A glycine sits in a loop on our target's surface, between two leucines. Having no side chain, it leaves its backbone open to a partner. Nearby lie a proline, a hydrophobic stretch of helix and several glutamates. The target is a methylated-DNA--[protein]-cysteine S-methyltransferase from Campylobacterota, and we approach it with a 69-residue helical minibinder.

Here is the target: MELYRDYFKSPVGLLEVVADEESILEIGLVKEVSPALTNELTALGMRWLESYFAGKPMALGLPLRPASTPFLEKVREAVMRIDFGECRSYKDIAKIVGSPKAYRAVAMAMKRNPYMIYVPCHRVVGLGGIGGYTPGVEIKKRLLEFEKCESINL

And here is the starting binder: SEWDKVFDYFLKNLAGAPYSAYVVRLIVRAKRRGHSAEKILALLKEIKEKGLDSSEAVEEVRKFRRENQ

Computed backbone of the complex, before any changes:
């Protein structure tokens, strides 16, 4: 299977978009650019990232790989409904997906999120603090500050 | 290119719809298979002009595929 990649220089670091012929596979931080082929999907990813960092994320449904379980898909769906500049708690997400005691499983789902920023798990925080973030808590803070999230005591 | 026109129309008119990812895949597959960009653009215009919901949009695409093999 042929893989396609492209790179976006952002205020929070170098972002890589990985796609195959039909789906975005991953969006994440990398240390350096690698020589790579691009396609229409990596181009759409670049357009979306550009709009996000301009402060006006475009409404664009990118074709993602399905999550591995129905639970993970429900968590992704709930997280994607959190608007730019807004936050929800892990408890909120657990209630939305019908498992109000499952906040640890929700946190694990977010740790496994392969789509940095596009699936905005950085917008999910703990009631007592910002919570974890796989790319690093400092990056989470910077994204929330960039979004001017008013609901968070950071 | 003619496919640039298809993607531009999609971005301006359909990108925000709940079926957006389905439409992106339609366009990518059609381009790869060498289908008519003009016919795909006409399909996208029909979906937009009729104000179709997700299930209606999927059915309209299925109808298109049956008629254009």
């Amino acid at each position: 299977m042929e893989l396609y990649r492209d790179y976006f220089k952002s205020p929070v670091g170098l972002l890589e978009v990985v796609a195959d012929e039909e789906s975005i596979l991953e969006i994440g931080l990398v240390k350096e650019v690698s020589p790579a082929l691009t396609n229409e999907l990596t181009a759409l990813g670049m357009r979306w990232l550009e709009s996000y960092f301009a402060g006006k994320p475009m409404a664009l449904g990118l074709p993602l790989r399905p999550a591995s379980t129905p639970f993970l898909e429900k968590v992704r769906e709930a997280v994607m409904r959190i608007d730019f500049g807004e936050c929800r708690s892990y408890k909120d997400i657990a209630k939305i997906v019908g498992s109000p005691k499952a906040y640890r499983a929700v946190a694990m789902a977010m740790k496994r999120n392969p789509y940095m920023i596009y699936v905005p798990c950085h917008r999910v925080v703990g009631l007592g603090g910002i919570g974890g973030y796989t790319p690093g808590v400092e990056i989470k803070k910077r994204l929330l500050e960039f979004e001017k999230c008013e609901s968070i005591n950071l | 290119s003619e496919w640039d026109k298809v993607f531009d129309y999609f971005l301006k008119n359909l990108a925000g719809a709940p079926y957006s990812a389905y439409v992106v895949r339609l366009i990518v597959r059609a381009k790869r298979r060498g289908h008519s960009a003009e016919k795909i653009l006409a399909l996208l215009k029909e979906i937009k002009e009729k104000g179709l919901d997700s299930s209606e949009a999927v059915e309209e695409v299925r109808k298109f595929r049956r008629e254009n093999q």

Everything we will see is computed rather than measured, both the complexes and the binding predicted from them. Each variant is compared with the baseline, the best design so far, and every change is made to the binder.

We begin with K31E and R32K, on the binder's second helix. Lys31 forms a salt bridge with target Glu40, and Arg32 with both Glu21 and Glu22. This variant is predicted to bind far worse. Glu31 puts a negative charge beside Glu40, and Lys32 keeps only the bridge to Glu21. Both plausibly hurt on so acidic a surface.

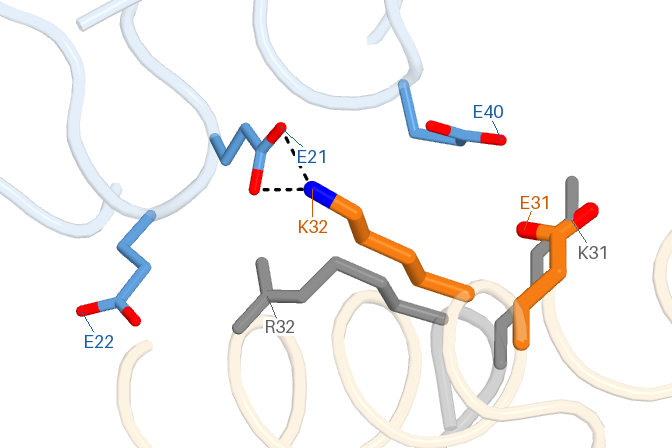
K31E and R32K beside target Glu21, Glu22 and Glu40, with old side chains gray, new ones orange and target residues blue. Each close-up shows one of several predicted models, with close polar atoms joined by dashes; only those that persist from model to model count as bonds in the text.

Now take G16Y, S20T and R25E together. Gly16 and Ser20 hydrogen-bond to the target backbone at Ala59 and Gly61, our loop glycine. Arg25 bonds to target Ser23 and the backbone of Glu22 and Leu64. Predicted binding is far worse, and the model cannot place the binder reliably. Glutamate cannot donate arginine's hydrogen bonds, though any of the three changes could be responsible.

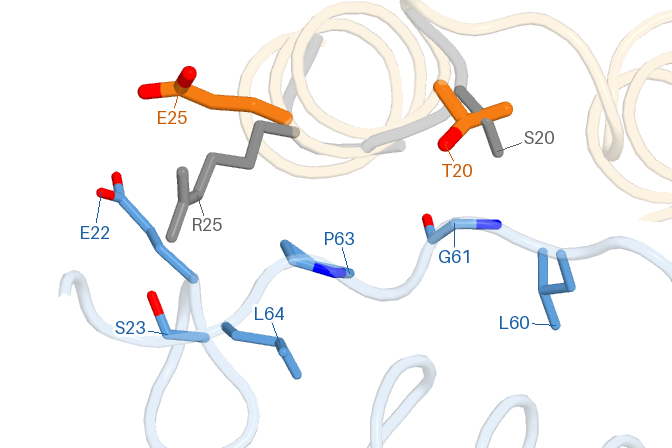
R25E and S20T, laid onto the baseline pose, near target Glu22, Ser23, Gly61 and Pro63.

A15V alters a loop alanine that rests on target Leu60 and shares a backbone hydrogen bond with Gly61. The variant is predicted to bind worse. Valine still meets Leu60, but the hydrogen bond disappears, perhaps because a branched side chain keeps the two backbones apart.

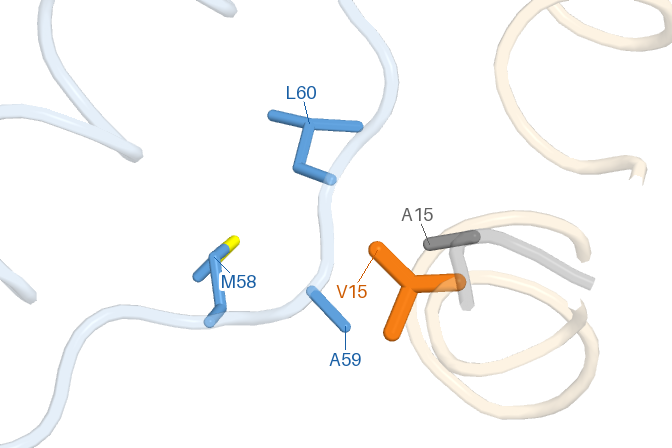
A15V beside target Met58, Ala59 and Leu60.

On the second helix, Val28 just grazes target Glu21 and Leu41. With V28A, the prediction is worse binding. Alanine no longer reaches Leu41, so it probably leaves hydrophobic surface uncovered.

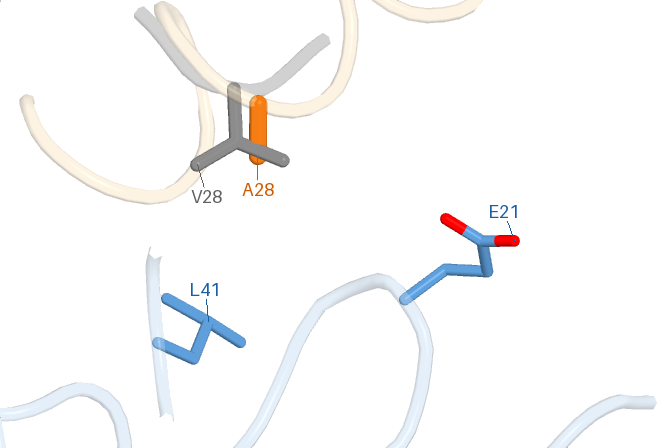
V28A near target Glu21 and Leu41.

A15P and A21K replace two alanines that both make backbone hydrogen bonds with target Gly61, one lying against Leu60 and the other against Pro63. Together they are predicted to bind worse. Proline has no amide hydrogen to donate, and position 15 loses its bond. Lys21 keeps its own but leaves Pro63, so either may contribute.

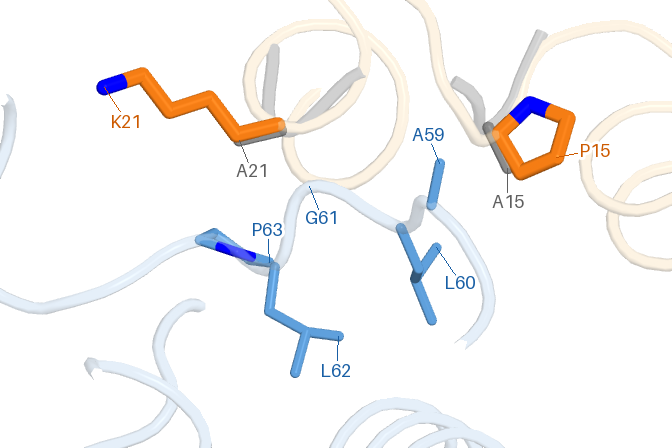
A15P and A21K along the target loop from Ala59 to Pro63.

V28L returns to the valine that skims target Glu21 and Leu41. This one is predicted to bind better, and becomes the baseline. Leucine settles against target Glu40 and Leu41, although binder Lys31 now lies less closely on Glu40. Alanine, valine and leucine form a rising series, suggesting a space that the longer side chain fills.

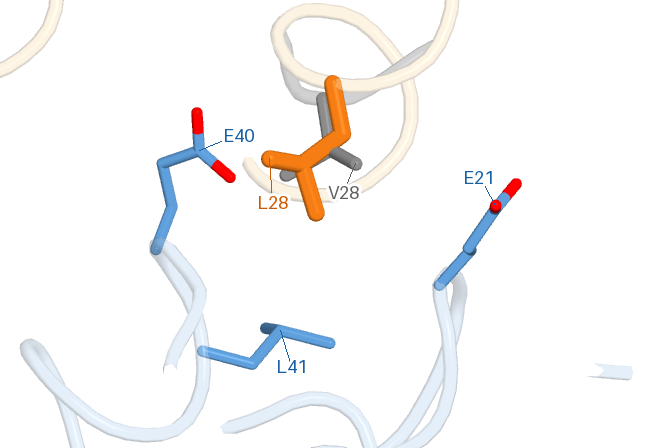
V28L beside target Glu21, Glu40 and Leu41.

R25Q replaces the arginine that lies over target Pro63 and bonds to Glu22, Ser23 and Leu64. We get worse predicted binding. Glutamine keeps these contacts except the backbone bond to Leu64. Arginine's reach, and perhaps its charge, seems to matter.

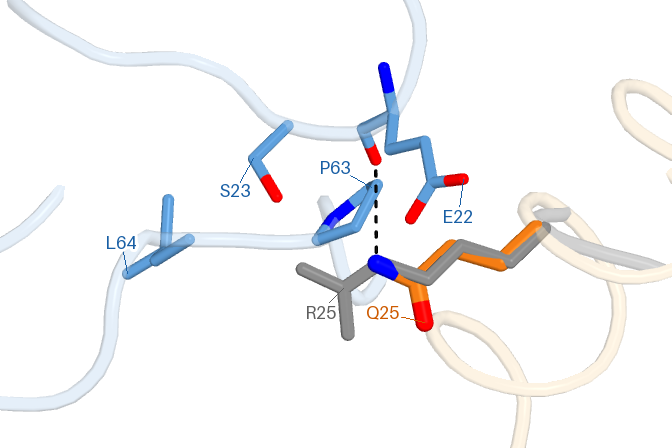
R25Q among target Glu22, Ser23, Pro63 and Leu64.

With A15G and A21N, we revisit the alanines on target Leu60 and Pro63. The pair is predicted to bind far worse. Both backbone bonds to Gly61 survive, but Gly15 has nothing to lay against Leu60, and binder Ser20 loses its close fit to Gly61. A more flexible loop may add to the cost.

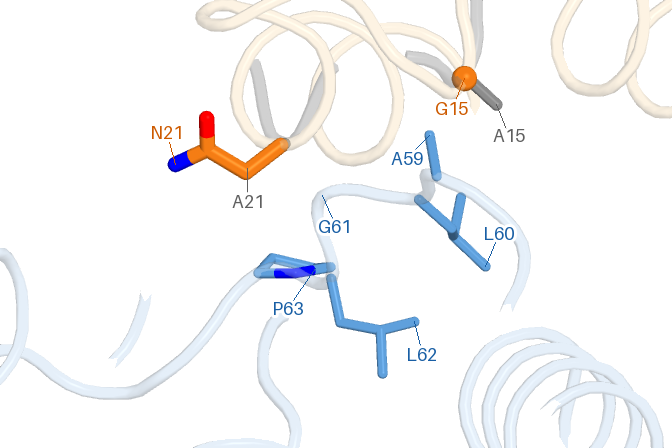
A15G and A21N beside target Leu60, Gly61 and Pro63.

D8A, K12E and L14M fall on the first helix, at positions with no lasting target contact. The variant is predicted to bind better, and we carry all three forward. The new residues make no lasting contact either, so the interface does not explain the gain.

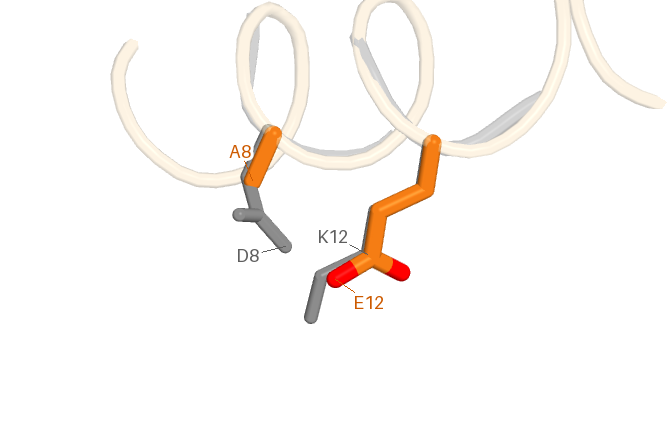
D8A and K12E, with no target residue close enough to draw.

Next come L11K and L28F. Leu11 leans on target Leu44, and Leu28 on Glu40 and Leu41. Binding is predicted to be far worse, with no dependable pose. A charge on the hydrophobic patch could be responsible, as could a ring too bulky for position 28.

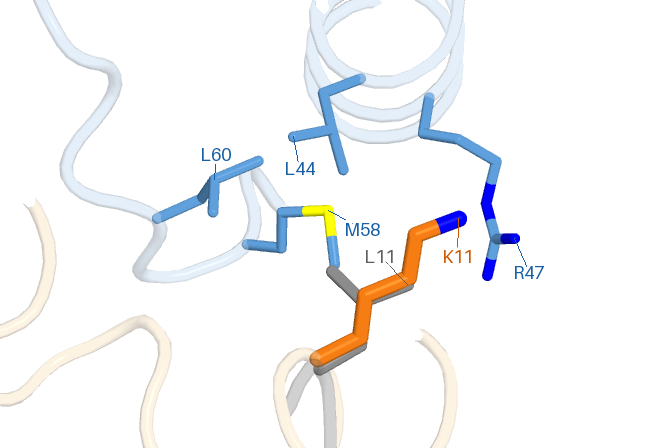
L11K, laid onto the baseline pose, near target Leu44, Arg47, Met58 and Leu60.

L11V shortens that same leucine on target Leu44. It is predicted to bind about as well, and the baseline stays. Valine only brushes target Leu44, Arg47 and Met58, so a tight fit here appears dispensable.

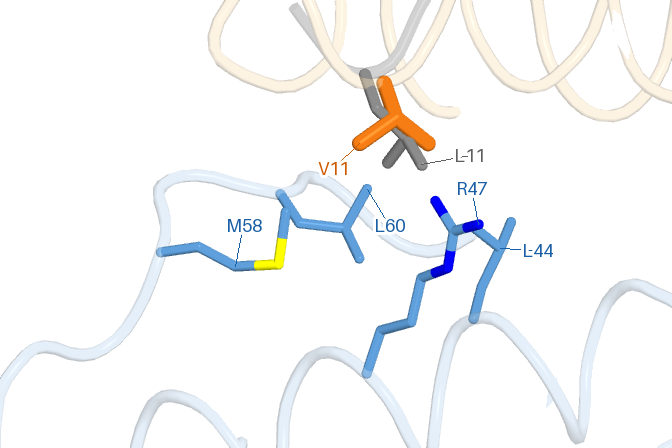
L11V near target Leu44, Arg47, Met58 and Leu60.

Consider L11M, L28Y and R29I. The leucines cover target Leu44, Glu40 and Leu41, while Arg29 forms a salt bridge with Glu22. The combination is predicted to bind far worse, and no reliable pose emerges. Isoleucine cannot make that bridge. Both variants with an aromatic at 28 have now lost their pose, though neither isolates the ring.

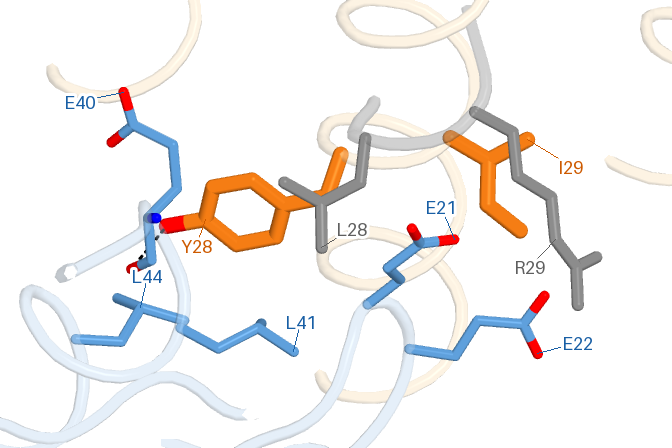
L28Y and R29I near target Glu21, Glu22, Glu40 and Leu41.

P18E and V24I pair a loop proline lacking steady target contact with a valine lying on target Leu44 and Pro63. Here binding is predicted to be better, and both join the baseline. Ile24 keeps the same partners, and Glu18 gains none. Isoleucine's extra carbon may fill the space more fully, but we cannot separate the two changes.

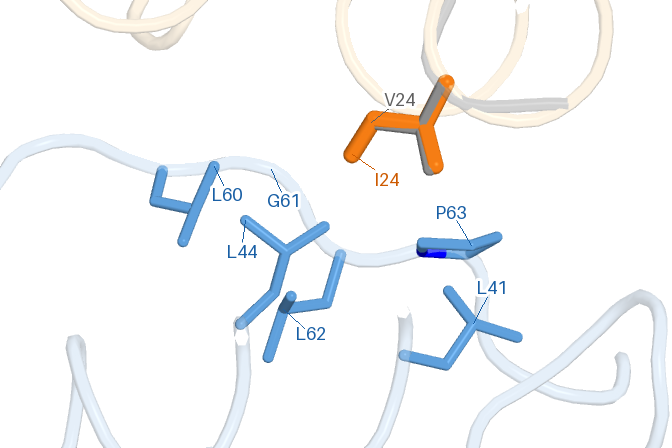
V24I near target Leu41, Leu44 and Pro63.

Of L11A, S36D and A57L, only the first alters a contact residue, the leucine on target Leu44. The variant is predicted to bind worse. Ala11 merely grazes target Arg47, and the other two still make no steady contact. Alanine may be too small where valine sufficed.

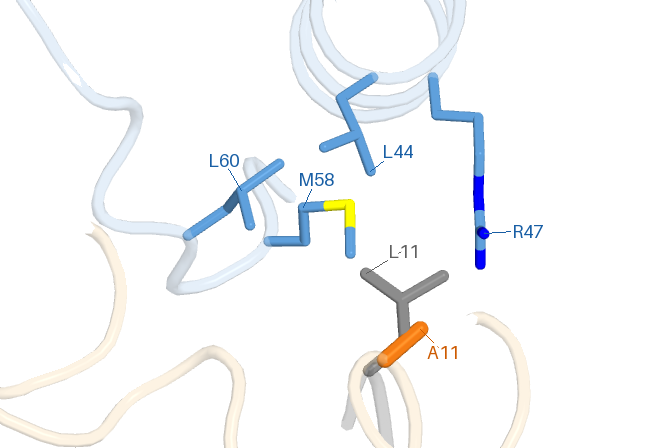
L11A near target Leu44, Arg47, Met58 and Leu60.

D4S and H35I change a first-helix residue and a loop residue, neither in regular contact with the target. Predicted binding is essentially unchanged, so we keep the baseline. The replacements form no steady contacts either.

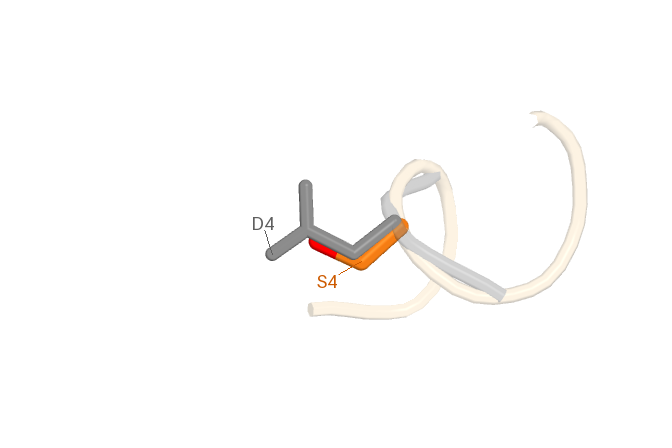
D4S, with no target residue near enough to show.

A21K and I24V involve the alanine on target Gly61 and Pro63, and the isoleucine on Leu44 and Pro63. This pair is predicted to bind far worse. Both positions keep their partners, and only binder Arg29's fit against Glu22 loosens, so contacts explain little. Restoring valine may undo an earlier gain, and lysine may crowd the loop.

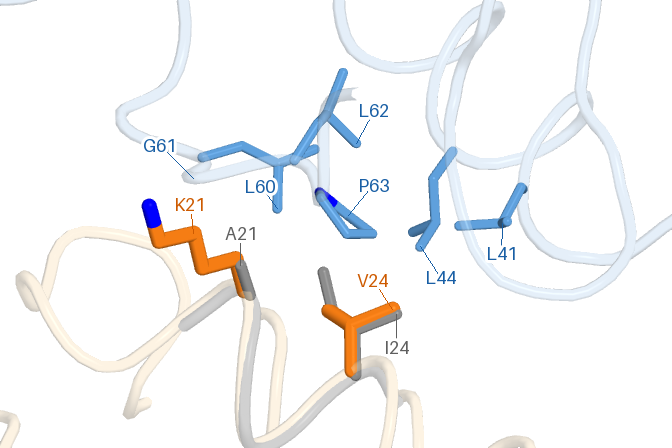
A21K and I24V beside target Leu44, Gly61 and Pro63.

Take L11A, A17F and R32K. Leu11 meets target Leu44, Ala17 has no steady partner, and Arg32 bridges Glu21 and Glu22. The prediction is far worse binding. Ala11 makes only glancing contacts, Phe17 finds no partner, and Lys32 bridges Glu21 alone. Binder Ala15 also loses its bond to Gly61, and Leu28 its contact with Glu40. A new salt bridge from binder Glu12 to target Arg47 apparently cannot compensate.

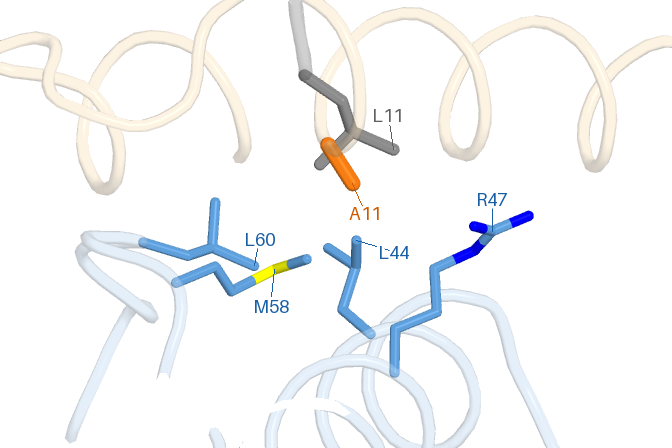
L11A with target Leu44, Arg47, Met58 and Leu60 drawn.

Our best design therefore carries D8A, K12E, L14M, P18E, V24I and V28L. It has a confidently modelled interface and is predicted to bind far better than the start.

Its sequence is: SEWDKVFAYFLENMAGAEYSAYVIRLILRAKRRGHSAEKILALLKEIKEKGLDSSEAVEEVRKFRRENQ

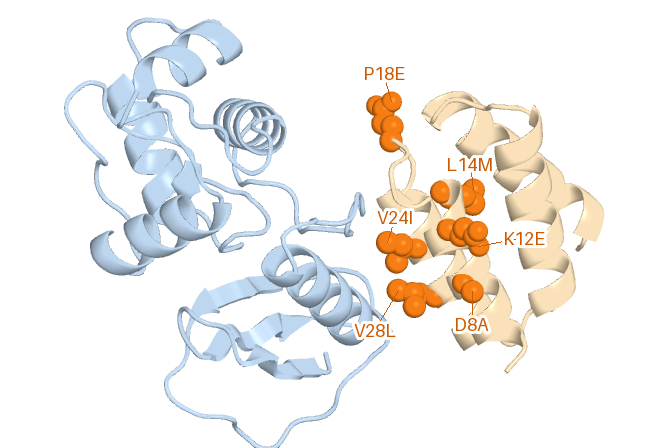
The final complex, with the target pale blue, the binder pale orange and side chains that differ from the start as orange spheres.

So what does this target want? Along its Gly61 loop, the predictions favor small residues that let the backbones meet: alanine at binder positions 15 and 21, with Ser20 adding a hydrogen bond. Over target Leu41, Leu44 and Pro63, they favor medium aliphatic side chains: leucine at 28, probably isoleucine at 24, and leucine or valine at 11. Binder Phe7 and Phe10, never varied, rest on target Glu40 and Leu60.

Around the acidic rim, the predictions favor long, positive side chains: Arg25 for its hydrogen bonds, Arg29 and Arg32 for target Glu21 and Glu22, and Lys31 for Glu40. They argue against valine at 15, alanine at 28 and glutamine at 25. More tentatively, since these changes came in combination, they warn against acids facing the glutamates, lysine at 32, larger residues at 21, alanine or lysine at 11, and aromatic rings at 28.